# Designing a minibinder for an ascorbate-specific EIIA component

A lone tyrosine sits in a loop of this binding site, near a helical surface that mixes oily side chains with glutamates. The target is the ascorbate-specific PTS system EIIA component from Fusobacteriales.

Target sequence: MLKEFLNGNINLIKGTSDWEESVKTAANPLLEKGFISENYVNAMINDIKRLGFYIVLREGVAMPHSRPENGVSKTAMSLLKLKEPVKYGENEVKLIFILAAEDSEKHIEALTGFSELLQNDEEVEALMKAETTEEVIGIINKY

Starting minibinder: MTLDEMIEKVDELIDESDDEAEIKLLKRFKKALKEAKKYGDDPSKEKLFQFIFNFIYDDLKNQ

All structures and binding outcomes here come from computation, with nothing measured. Each mutant is made from the baseline, the best design so far, and replaces it only if predicted to be better. Mutations are always in the binder.

## Helix 3 and the interface rim

Problem: Binder K45 touches target Q119 and forms a salt bridge with D121. What does K45->Q do?

Solution: It is predicted to be harmful. Glutamine hydrogen-bonds to the Q119 backbone, which probably cannot repay the lost charge pairing.

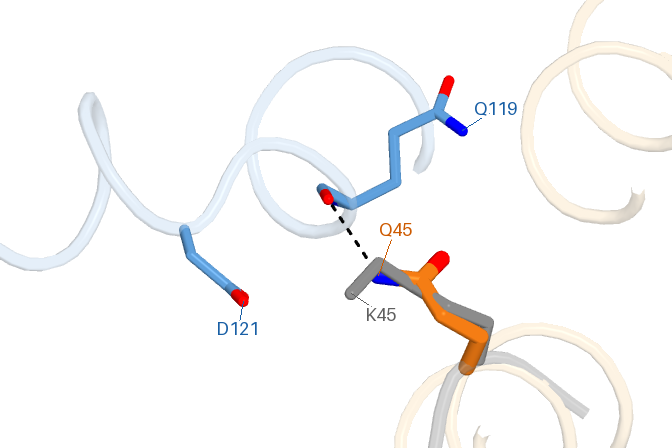
K45->Q near target Q119 and D121, with the old side chain gray, the new one orange and target residues blue. The close-ups each come from a single predicted structure, whose polar contacts are dashed; the description keeps to bonds found in a majority of the models.

Problem: Binder I52 rests against target L111 and S115. How does I52->L fare?

Solution: The swap is predicted to be tolerated. Leucine keeps both contacts, plausibly because it offers the same oily bulk.

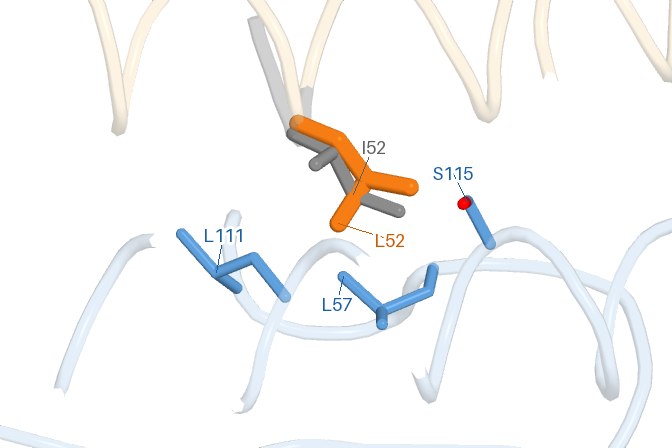
I52->L with target L57, L111 and S115.

Problem: Binder R28 touches target T112 and pairs with E116. What follows from R28->V?

Solution: This mutation is predicted to be damaging. Valine reaches only T112. The lost salt bridge may matter in this setting, or valine's branched shape may suit the helix poorly.

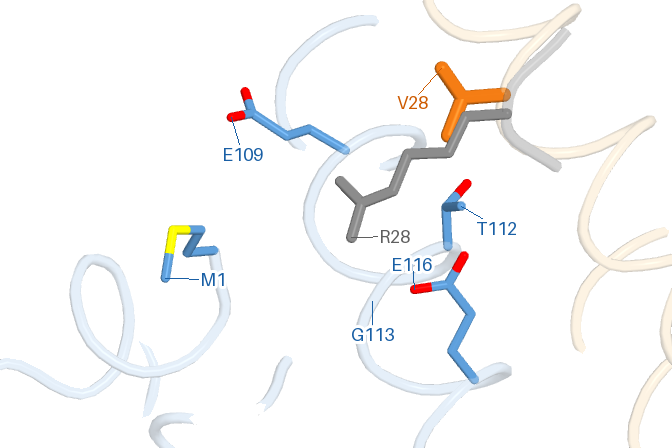
R28->V with target E109, T112 and E116.

Problem: The binder's terminal Q63 meets target S104. What about Q63->T?

Solution: Threonine is predicted to be harmless. It hydrogen-bonds to S104, perhaps offsetting packing lost by binder F51 and F55.

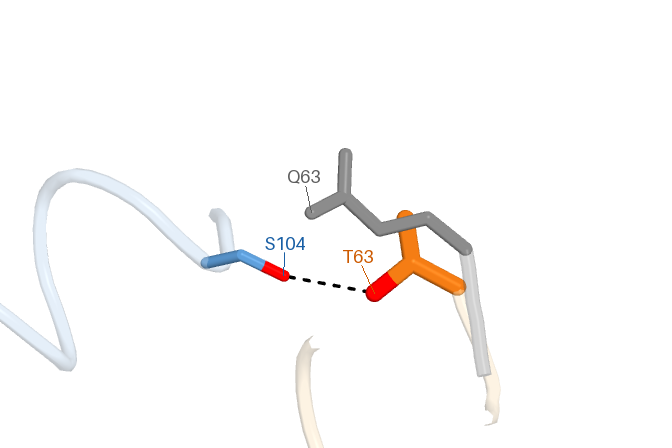
Q63->T beside target S104.

## Helix 2 and the target's helical face

Problem: Binder F29 contacts target T112, and binder A36 grazes target Q119. How does F29->Y/A36->H compare?

Solution: The pair is predicted to be harmful. Both positions keep their contacts, and binder D42 nears the similarly negative target D121. These contacts offer no clear explanation.

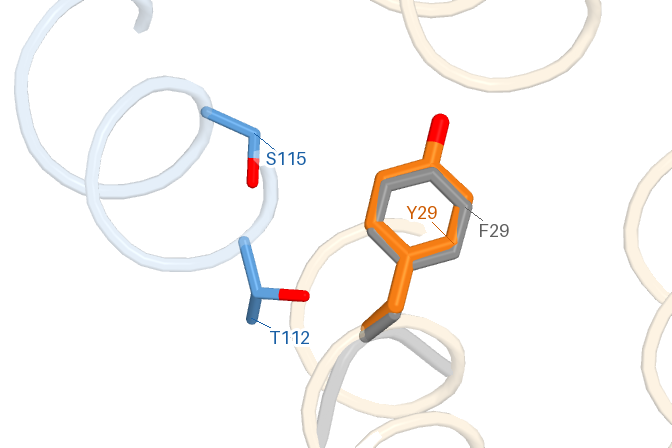
F29->Y with target T112 and S115.

Problem: Binder A21 and E22 hardly reach target E105 and I108, respectively. What does A21->K/E22->I do?

Solution: It is predicted to be helpful, and both mutations enter the baseline. Both new side chains lie against E105, and isoleucine also meets I108. Adding positive charge and replacing an acid with hydrocarbon probably suit this acidic, partly oily patch, though neither mutation is tested alone.

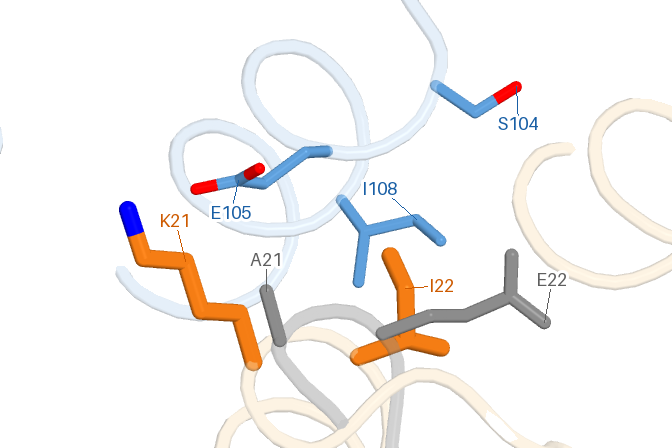
A21->K/E22->I with target S104, E105 and I108.

Problem: Binder I22 now touches target E105 and I108, while binder R28 engages target T112 and E116. What comes of I22->A/R28->L?

Solution: This mutant is predicted to be severely damaging. Neither replacement holds a steady target contact, suggesting that helix 2 loses support.

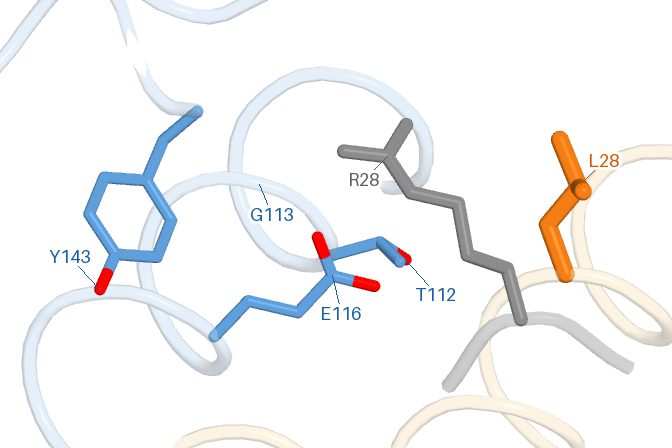
R28->L with target T112, G113, E116 and Y143.

## Around the target's H107, I108 and L111

Problem: Binder D59 hydrogen-bonds to target S104 and touches H107. How does D59->A fare?

Solution: Alanine is predicted to be tolerated. It loses H107 but bonds to S104 through its backbone, so the acidic side chain seems dispensable.

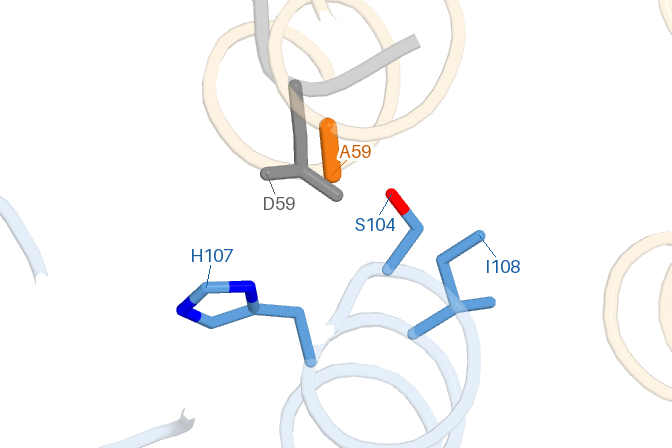
D59->A with target S104, H107 and I108.

Problem: Binder I22 meets target E105 and I108, and binder I52 meets target L111 and S115. What about I22->Y/I52->G?

Solution: Together they are predicted to be harmful. Tyrosine finds no stable partner, and glycine only skims target H107 and L111. The ring may fit poorly, while glycine removes packing and may loosen helix 3.

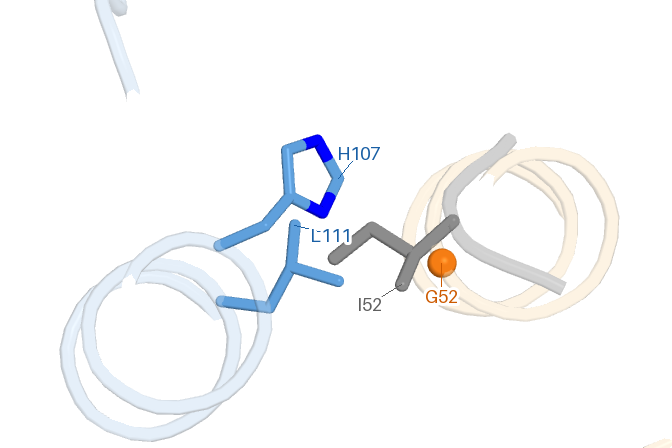
I52->G near target H107 and L111, with the old binder laid onto the new pose.

Problem: Binder I56 lies against target I108 and L111. What does I56->M change?

Solution: The mutation is predicted to be harmless. Methionine keeps only L111, but binder A32 gains contact with target S115 and E116, possibly compensating.

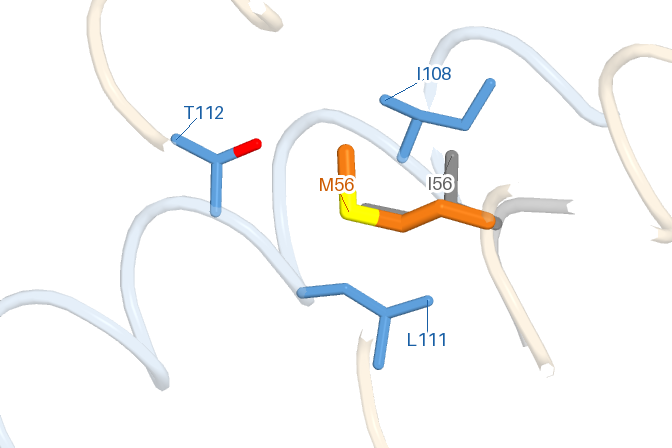
I56->M with target I108, L111 and T112.

Problem: Binder A36 brushes target Q119, and binder L60 leans on target I108. How does A36->H/L60->Y compare?

Solution: It is predicted to be very harmful. Histidine remains marginal, tyrosine has no lasting contact, and binder F49 loses target S115. Lost packing at I108 is a plausible cause, although histidine may share the blame.

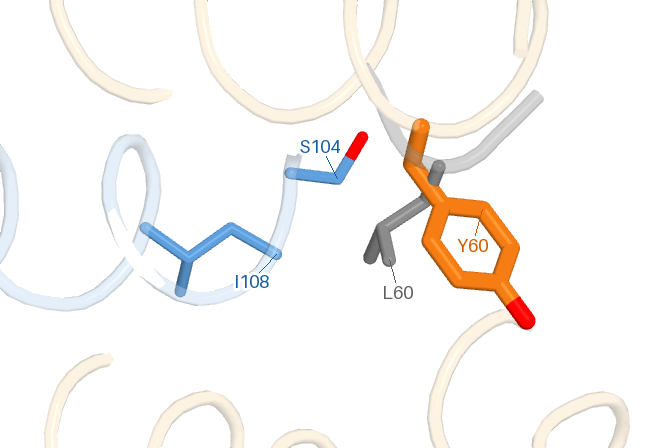
L60->Y with target S104 and I108.

Problem: With binder A36 grazing target Q119 and binder I56 against target I108 and L111, what does A36->L/I56->E do?

Solution: The combination is predicted to be severely damaging, and no reliable bound arrangement emerges. Pressing a charge against oily residues is probably costly, but leucine's effect cannot be separated.

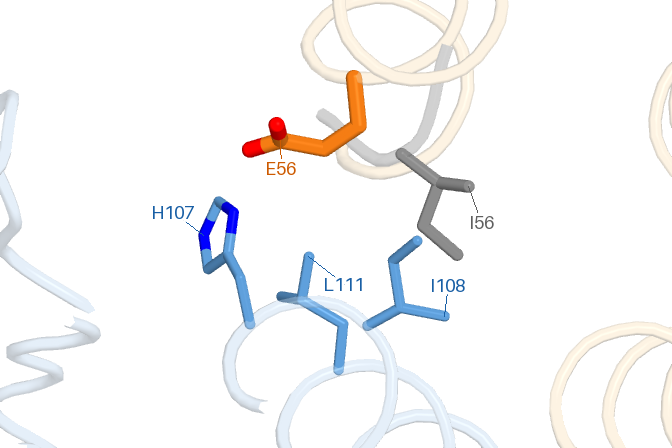
I56->E near target H107, I108 and L111, with the mutant laid onto the earlier design's pose.

## The target's loops and neighboring helices

Problem: Binder R28 engages target T112 and E116, while binder F55 touches target M63, H65 and L111. What follows from R28->E/F55->Q?

Solution: This pair is predicted to be advantageous and joins the baseline. Glutamate sits near the like-charged E116, and glutamine keeps only L111, so the contacts do not explain the gain.

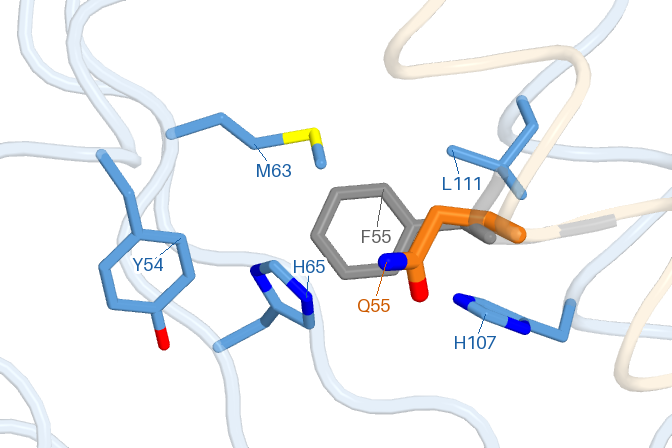
F55->Q with target Y54, M63, H65, H107 and L111.

Problem: Binder F29 now touches target S115, and binder K45 bonds to the target's Q119 backbone and D121 side chain. How does F29->S/K45->F fare?

Solution: It is predicted to be highly damaging, with no dependable placement on the target. Removing both an aromatic contact and a salt bridge may be responsible.

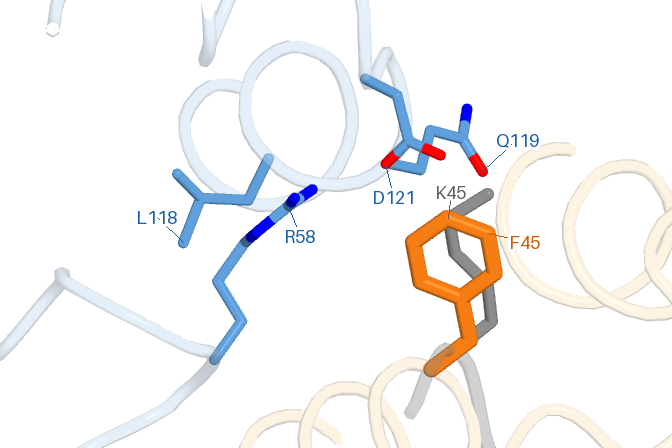
K45->F with target R58, L118, Q119 and D121.

Problem: Binder L48 nestles among target L57, L118 and Q119, while binder D59 touches target S104 and I108 and hydrogen-bonds to H107. What about L48->M/D59->N?

Solution: The pair is predicted to be tolerated. Methionine adds target S115, and asparagine hydrogen-bonds to S104 instead. Similar size and polarity likely preserve each role.

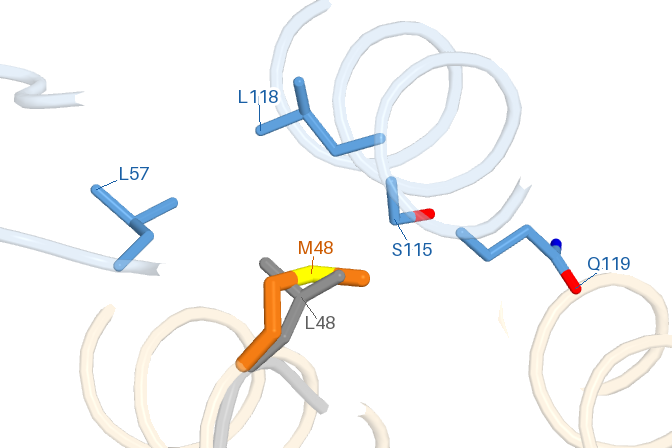
L48->M with target L57, S115, L118 and Q119.

Problem: Binder F51 rests on target Y54 and L57. What does F51->G do?

Solution: Removing the ring is predicted to be harmless. Glycine scarcely reaches L57, but binder Q55 gains contact with target H65, which may compensate.

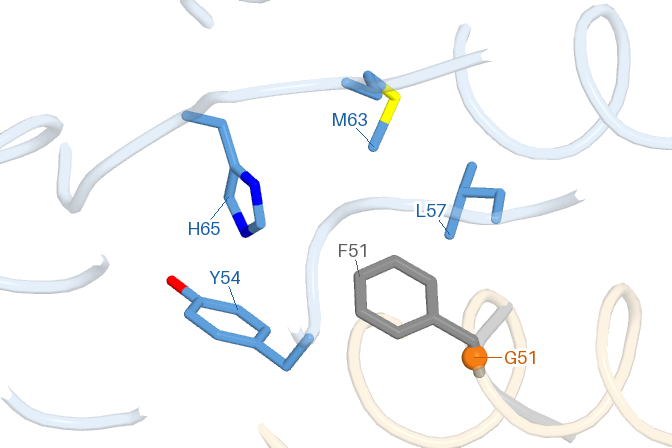
F51->G with target Y54, L57, M63 and H65.

## Around the target's T112

Problem: Binder L25 contacts target I108 and E109. How does L25->Y compare?

Solution: Tyrosine is predicted to be helpful and is carried forward. It keeps both contacts and hydrogen-bonds to E109, while its backbone bonds to target T112. Binder Y39 also gains bonds to the target's D121 backbone and E122. A ring tipped with a hydroxyl seems well matched to this oily and acidic boundary.

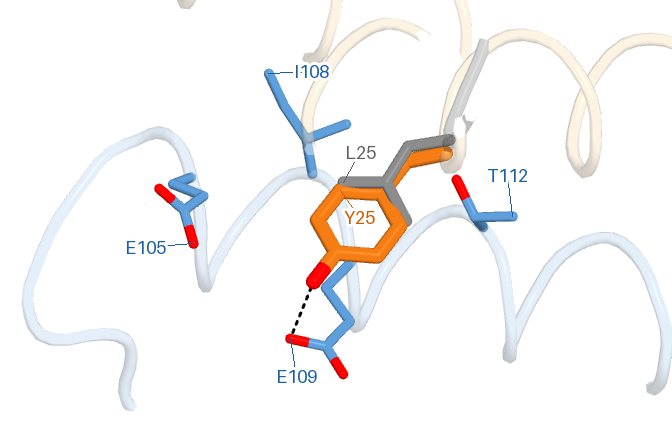
L25->Y with target E105, I108, E109 and T112.

Problem: Binder F49 touches target S115 and Q119, and binder I56 spans target I108 and L111. What comes of F49->Y/I56->V?

Solution: These modest changes are predicted to be very harmful. Tyrosine loses S115, valine loses L111, and binder Y25 and A32 also shed contacts. An added hydroxyl, a shorter side chain or both may disturb how the helices sit.

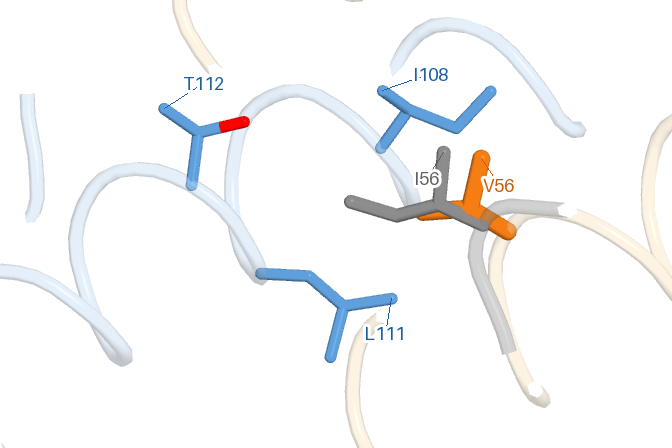
I56->V with target I108, L111 and T112.

## The whole interface

The best design carries A21->K/E22->I/L25->Y/R28->E/F55->Q. It is predicted to be far better than the start, with a confidently modelled interface.

Final sequence: MTLDEMIEKVDELIDESDDEKIIKYLKEFKKALKEAKKYGDDPSKEKLFQFIFNQIYDDLKNQ

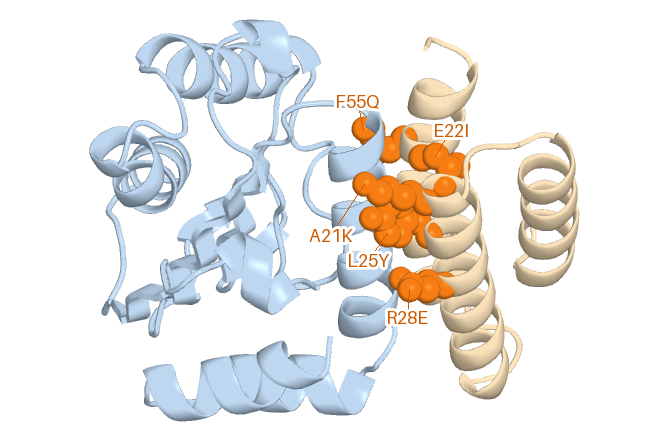
The final complex, with the target pale blue, the binder pale orange and side chains that differ from the start as orange spheres.

The predictions favor a hydrophobic face on helix 3, where binder L48, F49, I52, I56 and L60 cover the target from I108 to Q119. Leucine at binder position 52 or methionine at 56 is tolerated. Binder positions 51, 59 and 63 are forgiving, and 55 can be polar: its glutamine hydrogen-bonds to target H65 in the final model.

Around that face, the predictions favor partners for the target's acids: binder K45 for D121, binder Y25 for E109, and binder K21 together with hydrophobic I22 near E105. Charge matching is no absolute rule, since binder E28 remains beside target E116.

They disfavor losing the binder's K45 charge or placing valine at 28. Paired mutations also suggest, less certainly, avoiding glycine at 52, a shorter or charged residue at 56, tyrosine at 49 or 60, extra bulk at 36, and replacement of I22 or F29.